The target is 8-oxo-dGTP diphosphatase from Cyanophyceae.

Target sequence: MSETSSFPPHKIIGVAVIWNDQKQILIDRRRPEGGMGGLWEFPGGKIEPGETIQECIQREISEELGIVIEVGEHLITIDHSYTNLRVTLTVHHCRHLTGVPQPLESDEIRWVTLEELEQFTFPKANTQIIAVLKGSQG

Starting minibinder: MSAKKYLKKALKILKKALKFDPKKEPKKVRKFLKEAMRELIRAFFKLRAQGKNPKAVAALLVALAFLIKNPKSKKKLKNYVKAVQAVVDATQ

All structures and effects here come from comparing computer predictions, and none has been measured.

The first variant puts leucine in place of the binder's Arg48, leucine in place of Ala65 and isoleucine in place of Phe66. Arg48 forms a salt bridge with the target's Glu70, Ala65 grazes the surface, and Phe66 rests against target Gln102 and Leu104. The combination is computed to be strongly unfavorable. No reliable bound arrangement emerges, so contacts cannot show which replacement is responsible.

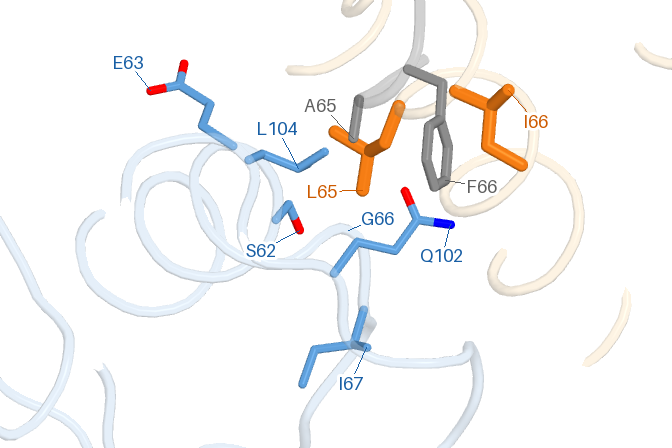
Leucine in place of Ala65 and isoleucine in place of Phe66, with old side chains gray, new ones orange, and target residues including Ser62, Gln102 and Leu104 blue. Here and below, any dashes link polar atoms that lie close in one sampled model; the text counts only contacts that most of the models share.

Serine in place of Phe66 changes only the ring lying against the target's Gln102 and Leu104. This is computed to be very unfavorable. Serine makes no lasting contact, probably because it is too short to reach.

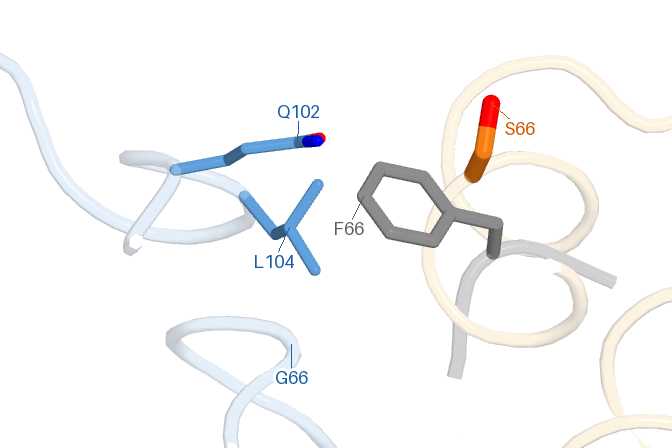
Serine in place of Phe66, with target Gln102 and Leu104.

Next come tyrosine in place of Gly51, glutamate in place of Val62 and lysine in place of Phe66. The binder's Gly51 sits in a loop off the interface, while Val62 skims target Ile67, Val68 and Thr98, a helical turn from Phe66. The result is computed to be unfavorable. Tyr51 and Lys66 find no steady partner and Glu62 only brushes the target, so the lost ring packing seems to go uncompensated.

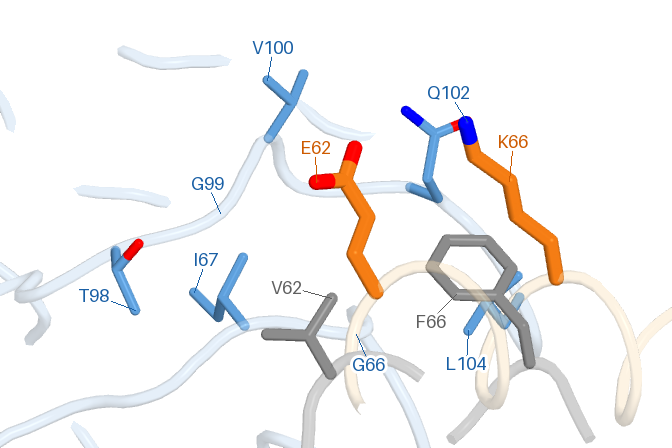
Glutamate in place of Val62 and lysine in place of Phe66, with target Ile67, Val100 and Gln102.

Asparagine in place of Arg42, on the binder's second helix, replaces a side chain that pairs with target Glu55 and hydrogen-bonds to the backbone of target Gly50. It is computed to be strongly unfavorable. Asn42 keeps neither interaction, suggesting that this site needs arginine's reach and positive charge.

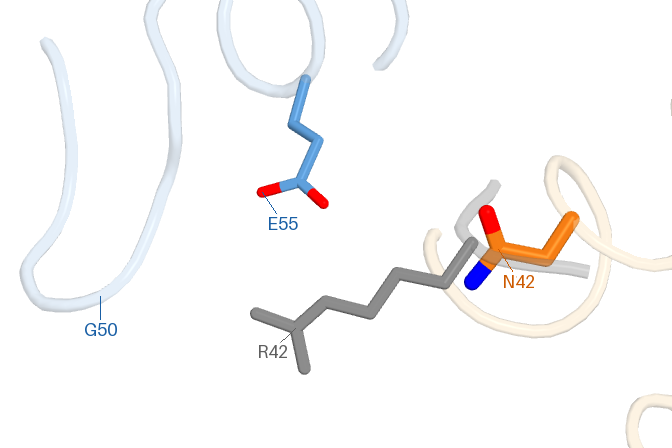
Asparagine in place of Arg42, with target Gly50 and Glu55.

Isoleucine in place of Phe66 now appears alone, opposite the target's Gln102 and Leu104. The replacement is computed to be unfavorable, and the starting design remains the current lead. Ile66 only grazes Leu104. Being hydrophobic is apparently not enough here, as the short, branched chain cannot cover what the ring did.

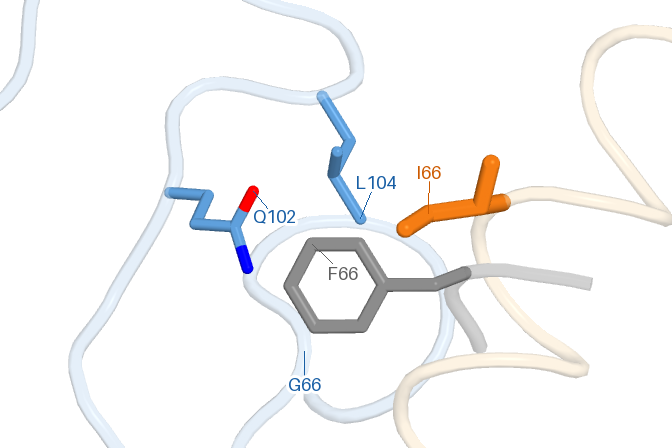
Isoleucine in place of Phe66, with target Gln102 and Leu104.

Valine in place of Ile41 trims one carbon from a second-helix residue nestled against the target's Glu55, Gln58 and Arg59. This is computed to be favorable, and the variant becomes the current lead. Val41 keeps the same partners, while binder Arg38 gains packing against target Arg59, and binder Val62 against target Ile67. The smaller side chain may let the helices settle more snugly.

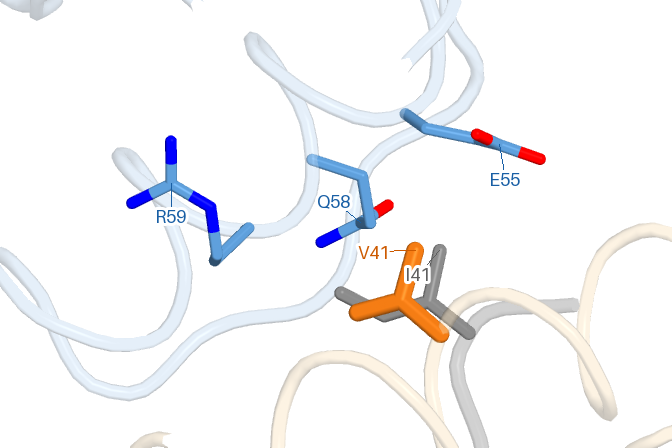
Valine in place of Ile41, with target Glu55, Gln58 and Arg59.

The next variant has tyrosine in place of Lys34, leucine in place of Phe45 and serine in place of Phe66. On the target, Lys34 brushes Glu63, Phe45 covers Gln54, Glu55 and Gln58, and Phe66 meets Gln102 and Leu104. The set is computed to be highly unfavorable. The binder docks differently, with Tyr34 hydrogen-bonding to target Glu51, Leu45 displaced and Ser66 out of contact. Losing both rings plausibly contributes, though Ser66 was already costly alone.

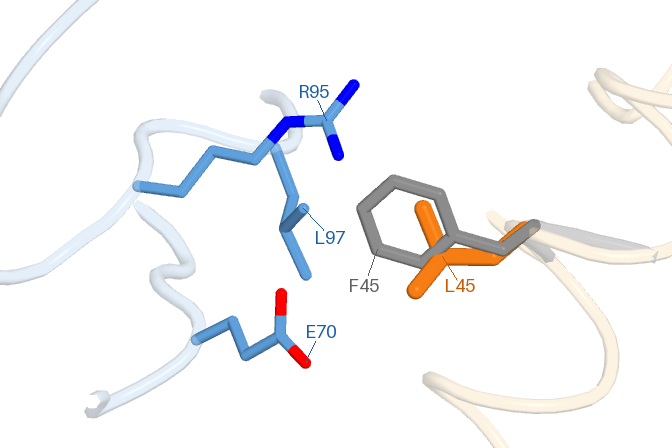
Leucine in place of Phe45, with target Glu70, Arg95 and Leu97.

Three aromatics arrive together: tyrosine in place of Met37, tryptophan in place of Arg38 and tyrosine in place of Leu61. Met37 lies against target Ser62 and Glu63, Arg38 pairs with target Glu48, and Leu61 touches target Val68. Their effect is computed to be strongly unfavorable. Each ring finds contacts, but the binder shifts and its Val41 loses hold of the target helix. The added bulk may pry apart a close fit.

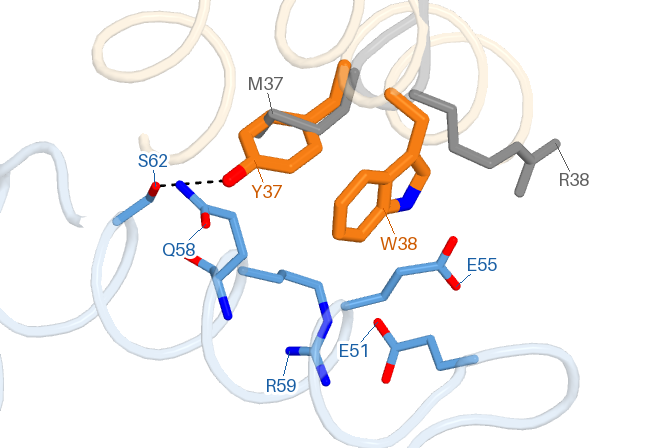
Tryptophan in place of Arg38 and tyrosine in place of Met37, with target Glu55, Gln58, Arg59 and Ser62.

On the binder's third helix, isoleucine goes in place of Val62, which touches target Ile67, and glutamine in place of Phe66, beside target Gln102 and Leu104. The pair is computed to be favorable and joins Val41 in the current lead. Ile62 spreads across the target's Ile67, Val68 and Thr98, while Gln66 hydrogen-bonds to Gln102. Fuller packing and a polar partner may together outweigh the lost ring, but their shares cannot be separated.

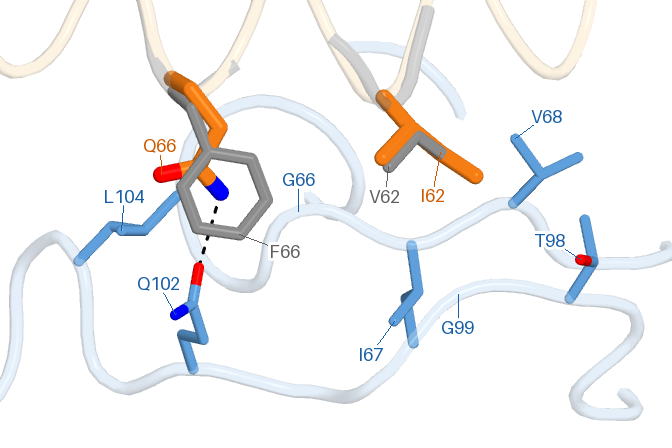
Isoleucine in place of Val62 and glutamine in place of Phe66, with target Ile67, Val68, Thr98 and Gln102.

Tyrosine in place of Ile62 further enlarges the residue facing target Ile67, Val68 and Thr98. It is computed to be very unfavorable. Tyr62 leaves that patch and merely skims target Val100 and Gln102, as though the ring cannot fit where isoleucine did.

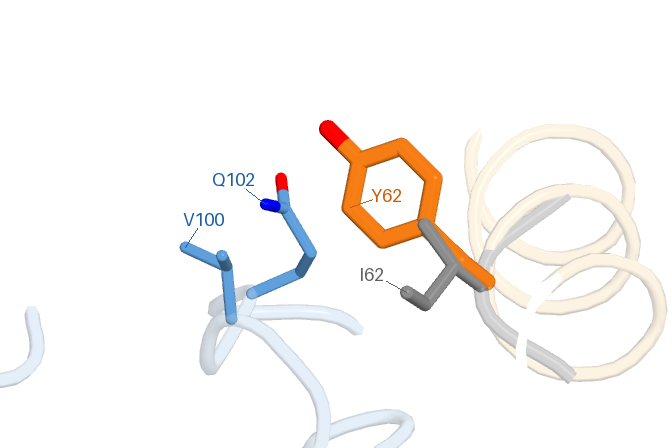
Tyrosine in place of Ile62, with target Val100 and Gln102.

Aspartate in place of Arg38 reverses the charge of a residue that pairs with the target's Glu48, leans on its Arg59 and hydrogen-bonds to its Pro49 backbone. The reversal is computed to be strongly unfavorable. The binder has no dependable placement, and repulsion from target Glu48 and Glu51 is a likely cause.

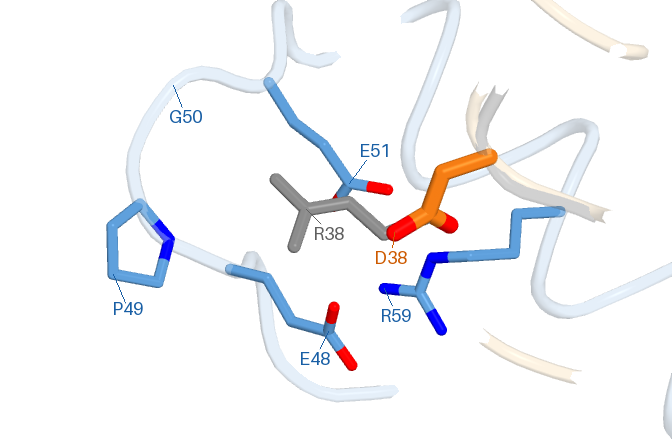
Aspartate in place of Arg38, with target Glu48, Pro49, Glu51 and Arg59.

Another variant combines tyrosine in place of Gln66 with leucine in place of Lys69. The old residues hydrogen-bond to the target's Gln102 and Leu104 backbone, respectively. This is computed to be highly unfavorable. Tyr66 still bonds to Gln102, while Leu69 touches Leu104 without a hydrogen bond. Either that loss of polarity or tyrosine's bulk could be responsible.

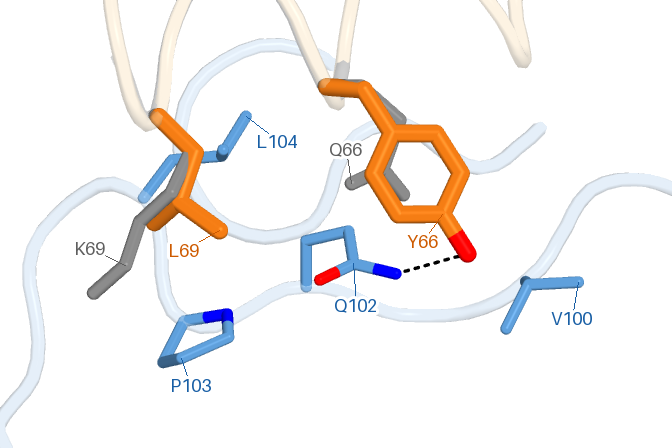
Leucine in place of Lys69 and tyrosine in place of Gln66, with target Gln102 and Leu104.

Glutamine in place of Lys69 changes just the lysine, which bonds to target Leu104 but sits near the like-charged target Arg31. The effect is computed to be about neutral, and the current lead keeps lysine. Gln69 still lies against Leu104 and hydrogen-bonds to target Glu105. The new bond and reduced repulsion may offset the lost backbone bond.

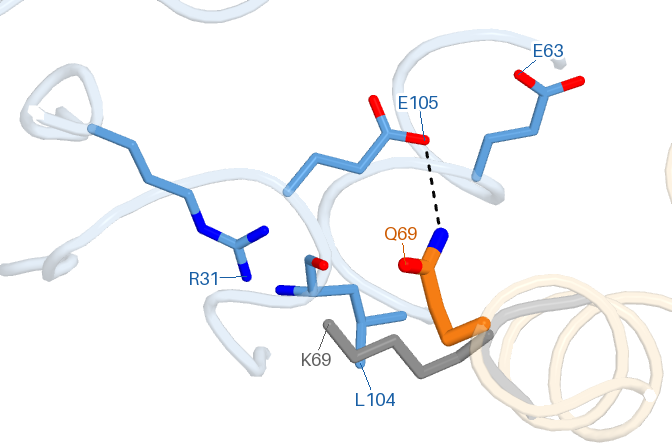
Glutamine in place of Lys69, with target Arg31, Leu104 and Glu105.

Tyrosine in place of Arg42 and histidine in place of Ile62 alter both the link to target Gly50 and Glu55 and the packing around target Val68. Together they are computed to be strongly unfavorable. The binder shifts, with Tyr42 disengaged and His62 just grazing target Gln102. Both losses echo the earlier single replacements at these positions.

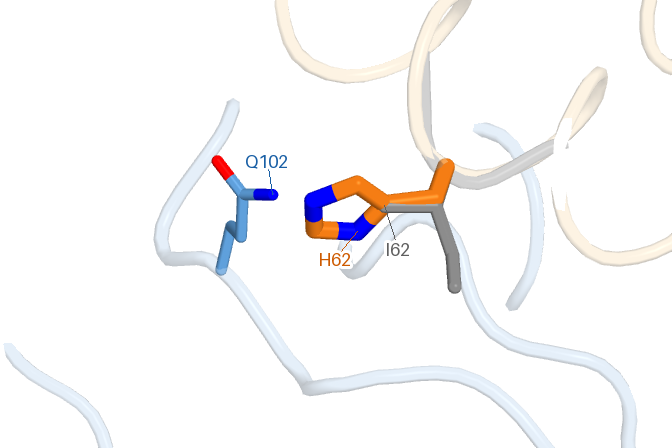
Histidine in place of Ile62, with target Gln102.

Phenylalanine in place of Met37 comes with alanine in place of Arg48. The methionine touches target Ser62 and Glu63, and the arginine pairs with target Glu70. This variant is computed to be very unfavorable. Phe37 settles against target Gln58, Arg59 and Ser62 as the binder moves, and Ala48 reaches nothing. The missing salt bridge, the larger ring or both may drive the shift.

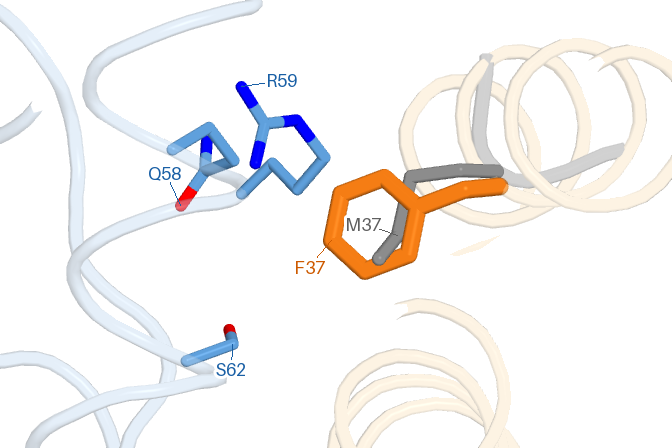
Phenylalanine in place of Met37, with target Gln58, Arg59 and Ser62.

Next are glutamate in place of Arg42, the partner of target Gly50 and Glu55, and methionine in place of Phe44, which rests on target Val68. The outcome is computed to be strongly unfavorable. In a shifted complex, Met44 touches target Val68 and Leu97, but Glu42 has no stable contact. Placing an acid opposite Glu55 is a plausible problem, though it is not tested alone.

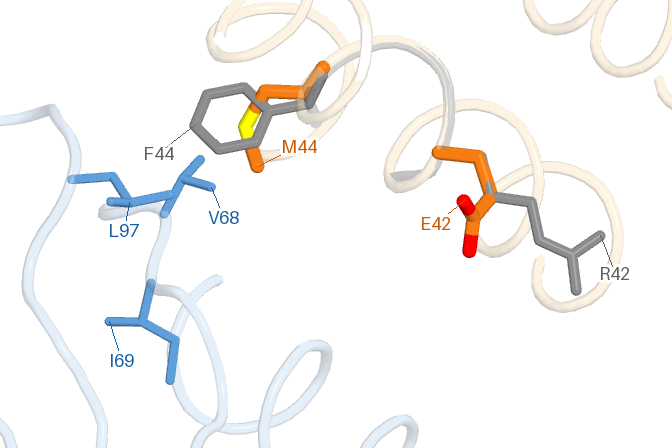
Methionine in place of Phe44 and glutamate in place of Arg42, with target Val68 and Leu97.

Leucine in place of Arg38 arrives with serine in place of Pro54 and alanine in place of Val88. Of these binder residues only Arg38 engages the target, at Glu48, Pro49 and Arg59; the others lie in a loop and the fourth helix. The trio is computed to be favorable, and all three enter the current lead. Leu38 lies against target Glu51 and Glu55, and binder Met37 and Arg42 gain packing. A closer fit may repay the lost salt bridge, although the remote replacements could also contribute.

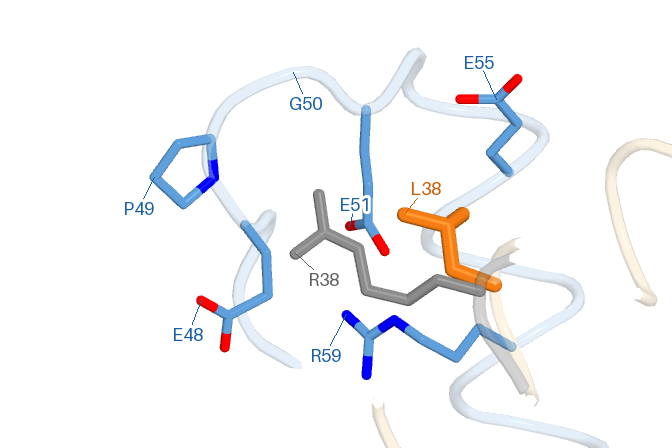
Leucine in place of Arg38, with target Glu48, Glu51, Glu55 and Arg59.

Aspartate in place of Leu38 is combined with glutamine in place of Phe45 and valine in place of Ile68. On the target, Leu38 meets Glu51 and Glu55, Phe45 covers Gln54, Glu55 and Gln58, and Ile68 brushes Glu63. This is computed to be highly unfavorable. Asp38 pairs with target Arg59 but sits near target Glu48 and Glu51, Gln45 bonds to the target's Gln54 backbone, and Val68 loses touch. Repulsion and the missing ring probably outweigh the new polar contacts.

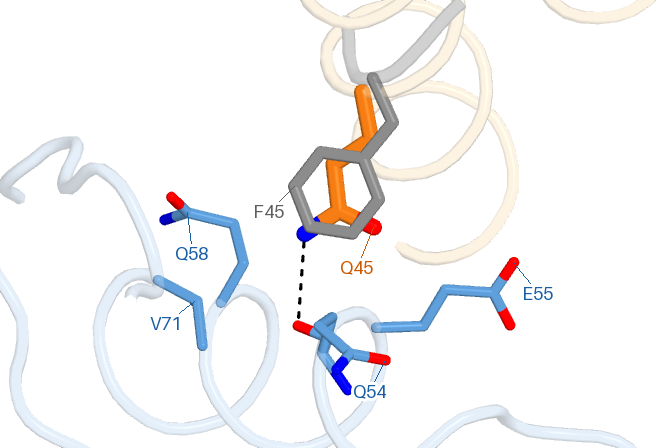
Glutamine in place of Phe45, with target Gln54, Glu55 and Gln58.

Along the second helix, arginine goes in place of Lys34, tryptophan in place of Met37 and tyrosine in place of Arg42. Lys34 touches target Glu63, Met37 spans target Arg59, Ser62 and Glu63, and Arg42 holds target Gly50 and Glu55. The variant is computed to be strongly unfavorable. It yields no trustworthy complex to explain why, though every earlier loss of Arg42 also fared badly.

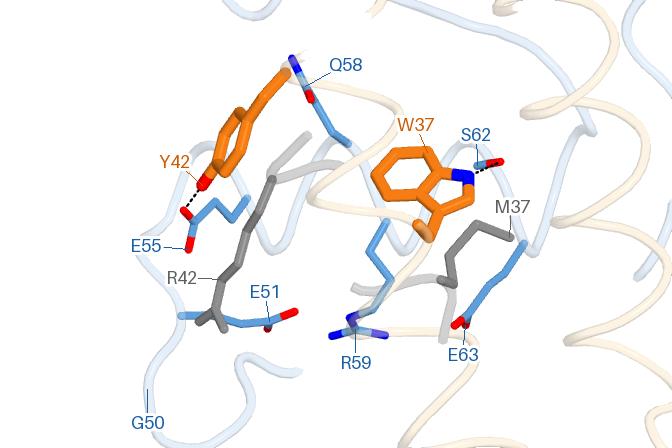
Tryptophan in place of Met37 and tyrosine in place of Arg42, with target Gly50, Glu55, Arg59 and Ser62.

The best design overall carries Leu38, Val41, Ser54, Ile62, Gln66 and Ala88. Its interface is predicted with confidence and is computed to be far more favorable than the starting one.

Final sequence: MSAKKYLKKALKILKKALKFDPKKEPKKVRKFLKEAMLELVRAFFKLRAQGKNSKAVAALLIALAQLIKNPKSKKKLKNYVKAVQAVADATQ

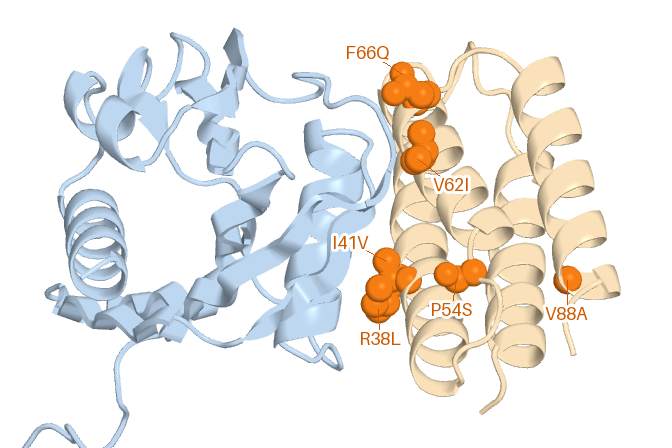
The final complex, with the target pale blue, the binder pale orange and side chains that differ from the start as orange spheres.

The predictions favor a binder whose second helix fits closely against the target helix running from Gln54 to Glu63. On the binder, that means a compact valine at 41 and an arginine at 42 to reach target Glu55 and Gly50. Position 38 accommodates leucine or arginine. Binder Met37, Phe45 and Arg48 look worth keeping, as do Phe44 and Leu61 over target Val68, although each was changed only alongside other residues.

On the third helix, the predictions favor isoleucine at 62, against target Ile67, Val68 and Thr98, paired with glutamine at 66 to bond with target Gln102. A long hydrogen-bonding side chain, lysine or glutamine, suits 69. They disfavor acids at 38 and 42, rings at 62, serine or isoleucine at 66, and combinations that put an aromatic at 37. New contacts that come with a displaced binder are consistently predicted to be a poor trade.